The target is a nitroreductase/quinone reductase family protein from Erythrobacteraceae, possibly a single domain of it, and the binder is a helical miniprotein of 75 residues.

Target sequence: MTDESAHETAVRNNLAAHRQSYISSGGIRGHLMDGEPLRDGVRFNPMLLLRSKGCKSGRYFVTPLMYGNYGGEIVVAASFGGADVDPAWYLNLAANGDLAVQVATQAFSAGWREPQGEERAAVWAYMDGVSPYYAKYRAMTSREIPLVMILLREEIPVFAE

Starting binder: QDAFDDLPEIAEKLYKSLEFLRKKNMSYNEIKIIMVEVILDFYKKTDPDDFDDEFIEKIIFLYDEVLELYERSRR

In silico complex, binder last:
């Protein structure tokens, strides 16, 4: 019980520190993350910052996420570590559609879509090659974890807080 | 001595991959994404026992340095 609480705190603190380093360096740091503190044995993680608009507050939130590059399209999974609920960033995105992303030293306004049917299966097969933890996350929940394909639009200033 | 002459083999490969991709008229954002994919591919093909914490930290540090050098060259 205490170990689970300590692990969750460590994960939260590591992601907060990573986000801060990413933002404060203007993206010079953070694009490639050592995932060991989050998931044992996962070392190289490509990371982006996703900005969503809170559906209740109207305020912007910046979330660090691992991503894939499927045929030139950026893809993120709303896996939330295998939790039975969708993460807040996905719920905000679904509610208002407001999306921006930062990849290393460049940020963009963005559109998005969810792949369906055969495309969804192909994108998941690709994501399973990116990280062994996606299959674990799907096994932990009956929730159909959303995949989000990101379409970059206009370049905007890198995120600040 | 040129700063790039002293880079480890993987940093050198990343830099050359970046230059090759620039010649292919790819956007700068696409190039950065591909560079990280090169590191992931290298990691997948390498015995995990060859990776200790210091080596991982060094690779990430070198990637960040290559990125910073490239950003300066864009000025």
């Amino acid at each position: 019980m205490t170990d689970e609480s300590a692990h969750e705190t460590a994960v939260r603190n590591n992601l907060a520190a990573h986000r801060q380093s990413y933002i404060s360096s203007g993206g010079i740091r953070g694009h490639l993350m050592d995932g060991e503190p989050l998931r044992d044995g996962v070392r190289f993680n490509p990371m982006l910052l996703l900005r969503s608009k809170g559906c209740k507050s109207g305020r912007y939130f910046v979330t660090p996420l691992m991503y894939g590059n499927y045929g030139g399209e950026i893809v993120v999974a709303a896996s939330f570590g295998g939790a039975d609920v969708d993460p807040a960033w996905y719920l905000n995105l679904a509610a208002n559609g407001d999306l921006a992303v930062q990849v290393a030293t460049q940020a963009f306004s963005a559109g998005w879509r969810e792949p369906q049917g055969e495309e969804r299966a192909a994108v998941w097969a690709y994501m399973d090659g990116v990280s062994p933890y996606y299959a674990k996350y799907r096994a932990m929940t009956s929730r159909e974890i959303p995949l989000v394909m990101i379409l970059l639009r206009e370049e905007i200033p890198v995120f600040a807080e | 001595q040129d700063a790039f002459d002293d880079l480890p083999e993987i940093a050198e490969k990343l830099y050359k991959s970046l230059e090759f991709l620039r010649k292919k008229n790819m956007s700068y954002n696409e190039i950065k994404i591909i560079m990280v994919e090169v590191i992931l591919d290298f990691y997948k093909k390498t015995d995990p026992d060859d990776f200790d914490d210091e080596f991982i930290e060094k690779i990430i540090f070198l990637y960040d340095e290559v990125l910073e050098l490239y950003e300066r060259s864009r000025r």

The site is built largely from target loops, including Ile28 to Asp34 and Arg43 to Phe44, next to strand residues such as Asn69, Ile74 and Phe108. The binder meets it with helices 2 and 3. All structures and outcomes here are computed, so a prediction rather than an assay decides how each mutant ranks. Each mutant is made from the reference, the best design so far, and compared with it.

## Mutant 1: E37K and I39V

Together, E37K and I39V score far below the starting design. In that design, binder Glu37 hydrogen-bonds to target Asn69, and binder Ile39 rests on target Leu32 and Phe44, both from helix 2. Lysine cannot accept that hydrogen bond and valine is a carbon shorter, but the mutant has no reliable pose, and either change could be responsible.

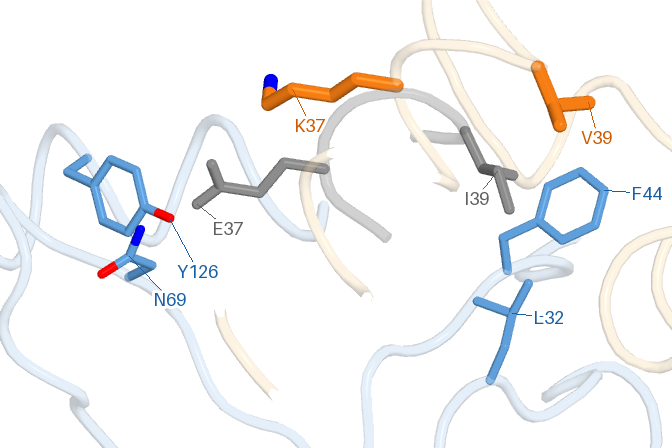
E37K and I39V laid onto the reference pose near target Leu32, Phe44 and Asn69, with old side chains gray, new ones orange and target residues blue. Dashes in these pictures mark polar contacts in a single prediction; the text counts only contacts that most of the models share.

## Mutant 2: I39M and I60K

The calculation strongly disfavors I39M with I60K, and again finds no dependable pose. Binder Ile60, on helix 3, lies against target Leu32, Asp34 and Phe44. Lysine might pair with the aspartate, but it would also bring a charge up to two hydrophobic side chains. That is a plausible cost, though inseparable from the effect of the more flexible methionine at 39.

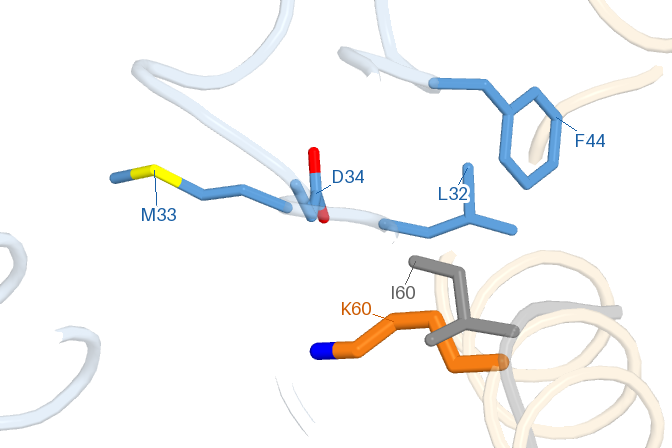
I60K with target Leu32, Met33, Asp34 and Phe44.

## Mutant 3: I39A

I39A alone is expected to reduce affinity. The alanine still touches target Leu32 but no longer reaches Phe44, which suggests that this position needs enough hydrocarbon to span both.

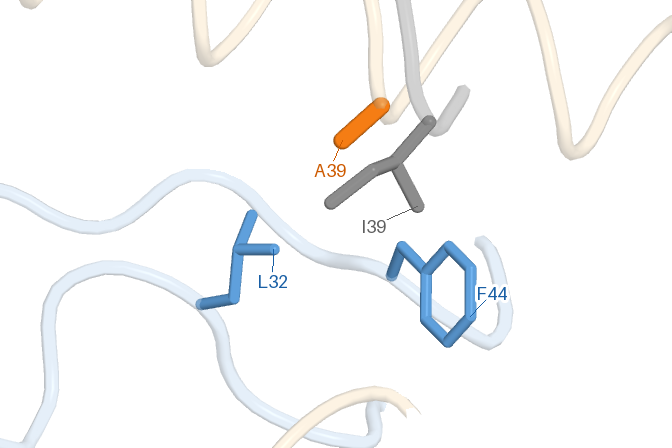
I39A with target Leu32 and Phe44.

## Mutant 4: Y43L

Y43L ranks lower than the reference. Binder Tyr43, on helix 2, lies against target Arg43 and Phe44, whereas leucine keeps only Phe44. An aromatic face probably suits the long, flat-ended arginine better. The effect also spreads: binder Asn29 picks up target Leu152, but the hydrogen bonds from binder Asn29 to target Gln106 and from binder Glu37 to target Asn69 disappear.

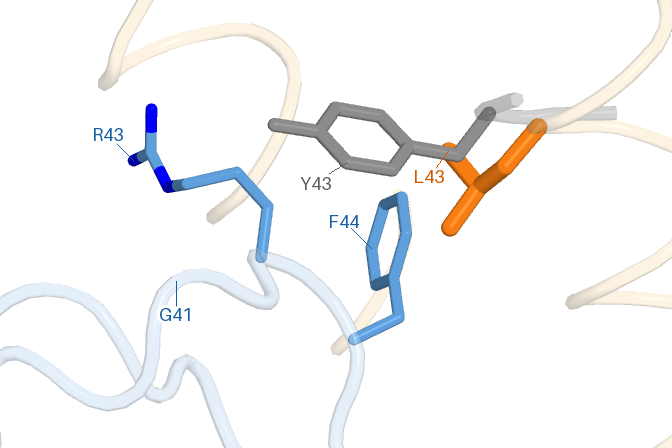
Y43L with target Gly41, Arg43 and Phe44.

## Mutant 5: Y63Q

Y63Q is expected to hurt badly. From helix 3, binder Tyr63 hydrogen-bonds to target His31 and packs against both His31 and Leu32. Glutamine can form hydrogen bonds too, yet the mutant cannot be placed with confidence, so the ring's reach and surface seem to matter.

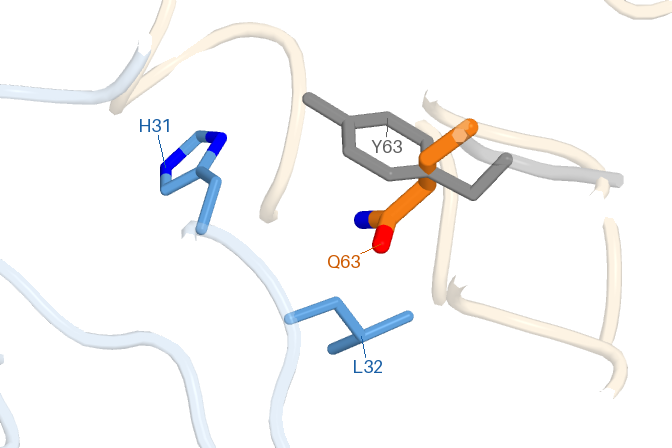
Y63Q laid onto the reference pose beside target His31 and Leu32.

## Mutant 6: L40Y and I60W

With L40Y and I60W, the binder scores far below the reference and has no trustworthy pose. Binder Leu40, on helix 2, sits on target Phe44 and Pro46, and binder Ile60 also touches Phe44. Two large rings could crowd this patch, although the pair cannot tell us what either does alone.

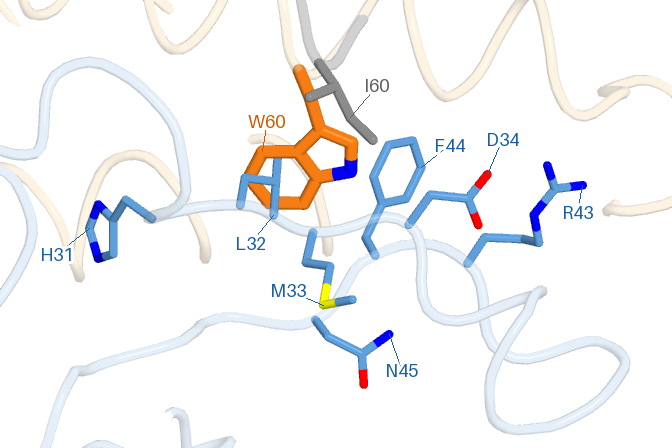
I60W laid onto the reference pose among target residues including Leu32, Asp34 and Phe44.

## Mutant 7: I60Y

On its own, I60Y is heavily disfavored by the calculation, with no convincing pose. An aromatic ring at 60 is therefore enough to upset the model. With the lysine and tryptophan mutants, this suggests that the space between target Leu32, Asp34 and Phe44 suits a compact aliphatic side chain. The starting design is still the reference.

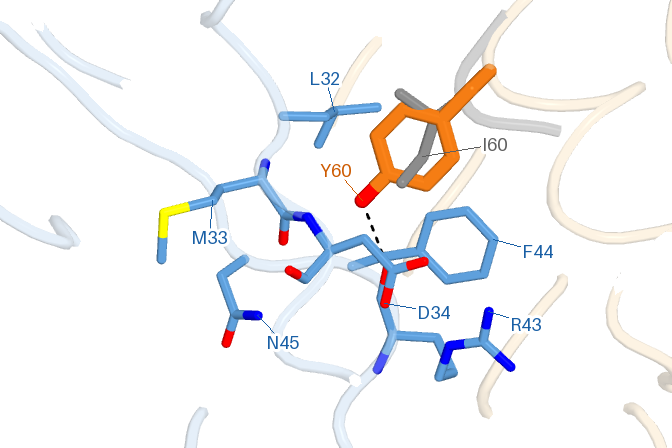
I60Y with nearby target residues including Leu32, Asp34 and Phe44.

## Mutant 8: N29Y and L40I

N29Y with L40I is expected to enhance affinity and becomes the reference. On helix 2, binder Asn29 touched target Phe108 and made a backbone hydrogen bond to Gln106. Tyrosine keeps both and extends over target Ile74, Val103 and Leu152, a hydrophobic surface well suited to a ring. Binder Ile40 takes over leucine's contacts with target Phe44 and Pro46. The added packing is the likelier explanation, but neither change is tested alone.

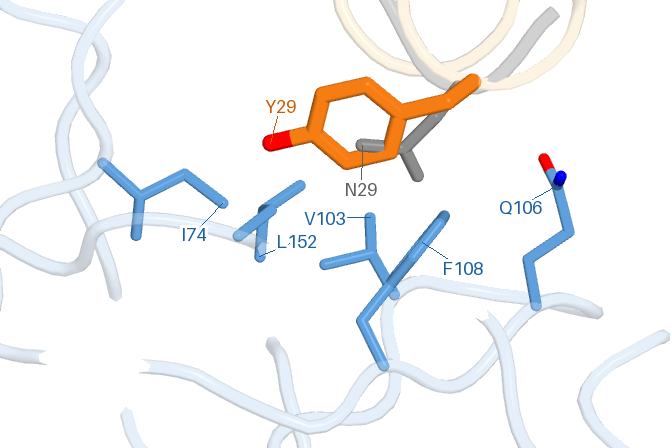
N29Y with target Ile74, Val103, Gln106, Phe108 and Leu152.

## Mutant 9: D64Q

D64Q scores level with the reference and is not kept. Binder Asp64, on helix 3, touches target Arg29. The longer glutamine also reaches target Ile28, while binder Glu71 loses its contact there. The negative charge appears dispensable despite the nearby arginine.

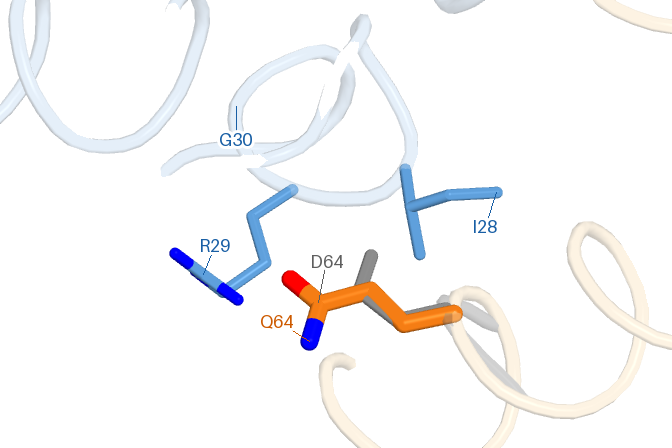
D64Q with target Ile28, Arg29 and Gly30.

## Mutant 10: Y28A

The calculation favors Y28A, which is carried forward. In the reference, binder Tyr28 on helix 2 hydrogen-bonds to target Thr105 and leans on Gln106, whereas alanine only grazes Gln106. Binder Tyr29 also loses target Ile74, and binder Ile33 loses target Asn69. These losses do not explain the gain, but the ring at 28 is evidently not needed.

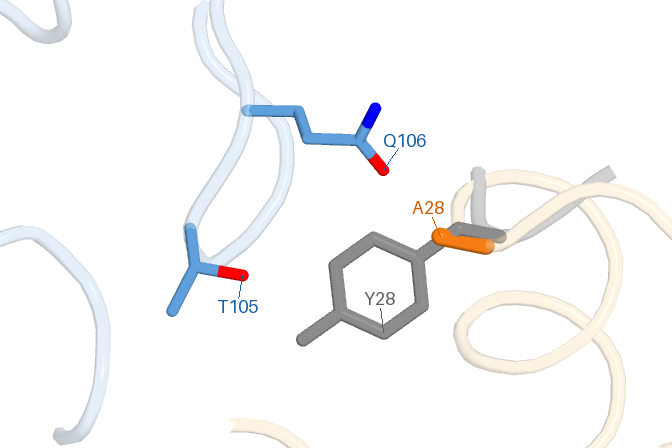
Y28A with target Thr105 and Gln106.

## Mutant 11: L67I

L67I ranks about the same as the reference, so leucine stays. Either isomer reaches from helix 3 to target Ile28, suggesting that branching matters little here. Binder Ile33 gains contacts with target Asn69, Ile74 and Val103, without a clear benefit.

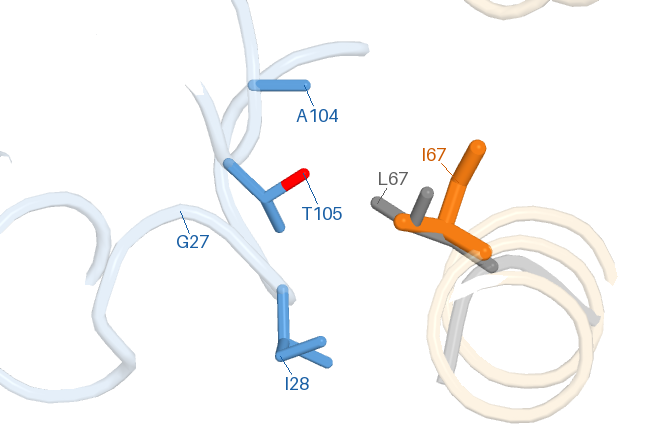
L67I with target Gly27, Ile28, Ala104 and Thr105.

## Mutant 12: S27A

S27A scores above the reference and replaces it. Neither serine nor alanine at this loop position, just before helix 2, makes lasting contact with the target. Binder Ile33 gains target Asn69, Ile74 and Val103, while binder Tyr29, Val36 and Glu71 lose target Val103, Leu32 and Ile28 respectively. The effect is presumably indirect, perhaps through the seating of the helix. The same Ile33 contacts appeared with L67I to no advantage, so they are not a sufficient explanation.

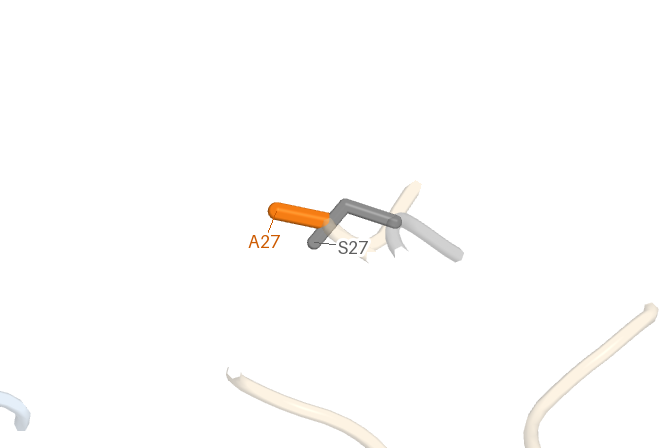
S27A, with no target residue close enough to be drawn.

## Mutant 13: E37V

E37V ranks far lower than the reference. Binder Glu37 hydrogen-bonds to target Asn69, but the short, nonpolar valine holds no steady contact with the target. A new contact between binder Val36 and target Leu32 does not compensate. Along with the earlier E37K pair, this points to a need for a hydrogen-bond acceptor with glutamate's reach, though valine's poor fit to helices may add to the cost.

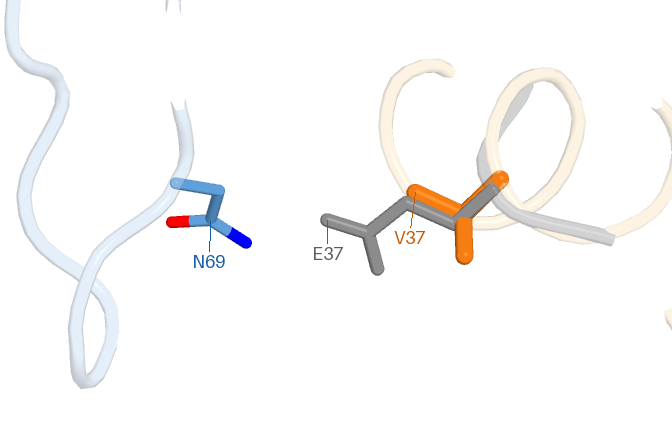
E37V with target Asn69.

## Mutant 14: I56A

I56A is expected to hurt. Binder Ile56, on helix 3, packs against target Asp34, Arg43 and Phe44, and alanine falls short of Asp34. Binder Val36 also trades target Pro46 for Leu32, and binder Leu67 loses target Thr105. The isoleucine's bulk probably both fills this corner and helps position the helices.

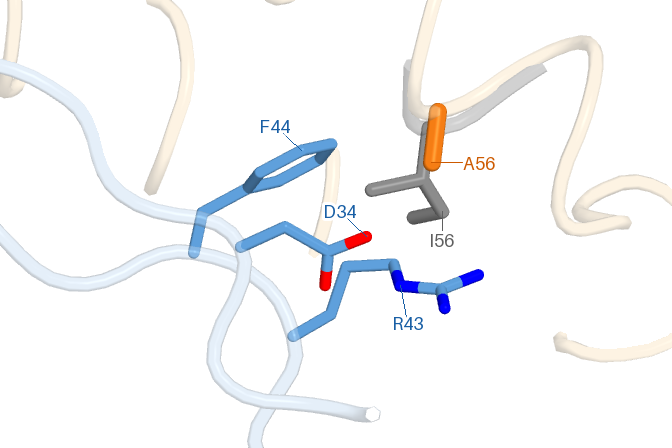
I56A with target Asp34, Arg43 and Phe44.

## Mutant 15: I33V

Predicted affinity falls with I33V. From helix 2, binder Ile33 touches target Tyr67, Asn69, Ile74 and Val103, and valine keeps only the first two. The missing methyl group seems to be what reaches the two aliphatic residues.

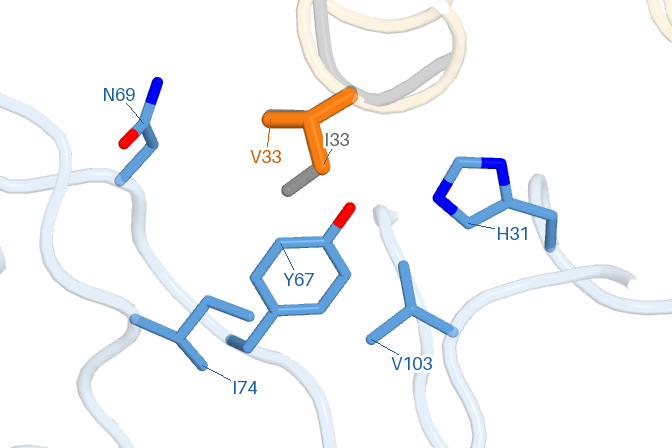
I33V with target His31, Tyr67, Asn69, Ile74 and Val103.

## Mutant 16: V36A

The calculation is essentially indifferent to V36A, and it is not kept. Binder Val36, on helix 2, sits on target His31 and Pro46, while alanine just brushes His31 and Leu32. Binder Ile40 gains target Leu32 and Phe44, and binder Glu71 gains target Ile28. Meanwhile binder Ile60, Tyr63 and Leu67 lose packing against target Leu32, His31 and Thr105 respectively. The interface appears to absorb the smaller side chain by rearranging.

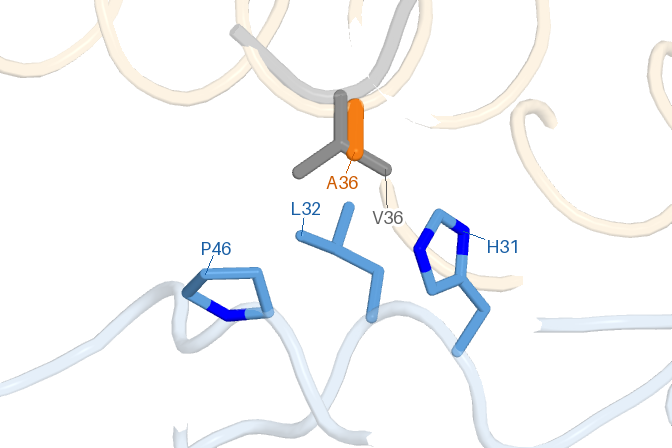
V36A with target His31, Leu32 and Pro46.

## What the target wants

The best design is mutant 12, carrying S27A, Y28A, N29Y and L40I. It ranks far higher than the starting design, and its interface is predicted with confidence.

Final binder: QDAFDDLPEIAEKLYKSLEFLRKKNMAAYEIKIIMVEVIIDFYKKTDPDDFDDEFIEKIIFLYDEVLELYERSRR

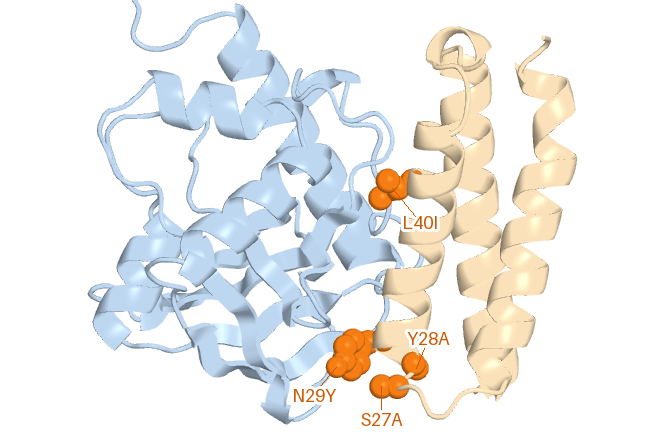
The final complex, with the target pale blue, the binder pale orange and side chains that differ from the start as orange spheres.

The predictions favor hydrophobic side chains of matched size around target Leu32 and Phe44: isoleucine at binder positions 39, 56 and 60, and tyrosine at 43, where it also meets target Arg43. Two polar contacts look especially worth keeping, binder Glu37 with target Asn69 and binder Tyr63 with target His31. Over the target's strands, the calculation prefers binder Ile33 against Ile74 and Val103. It also favors binder Tyr29 against Phe108 and Leu152, at least when paired with Ile40. Alanine is preferred at binder positions 27 and 28, for reasons the contacts leave open, while 36, 64 and 67 each tolerate the one substitution tried.

The changes expected to hurt are shortening the binder's isoleucines at 33, 39 or 56, removing the ring at 43 or 63, giving up the glutamate at 37, and putting an aromatic ring, or probably a lysine, at 60.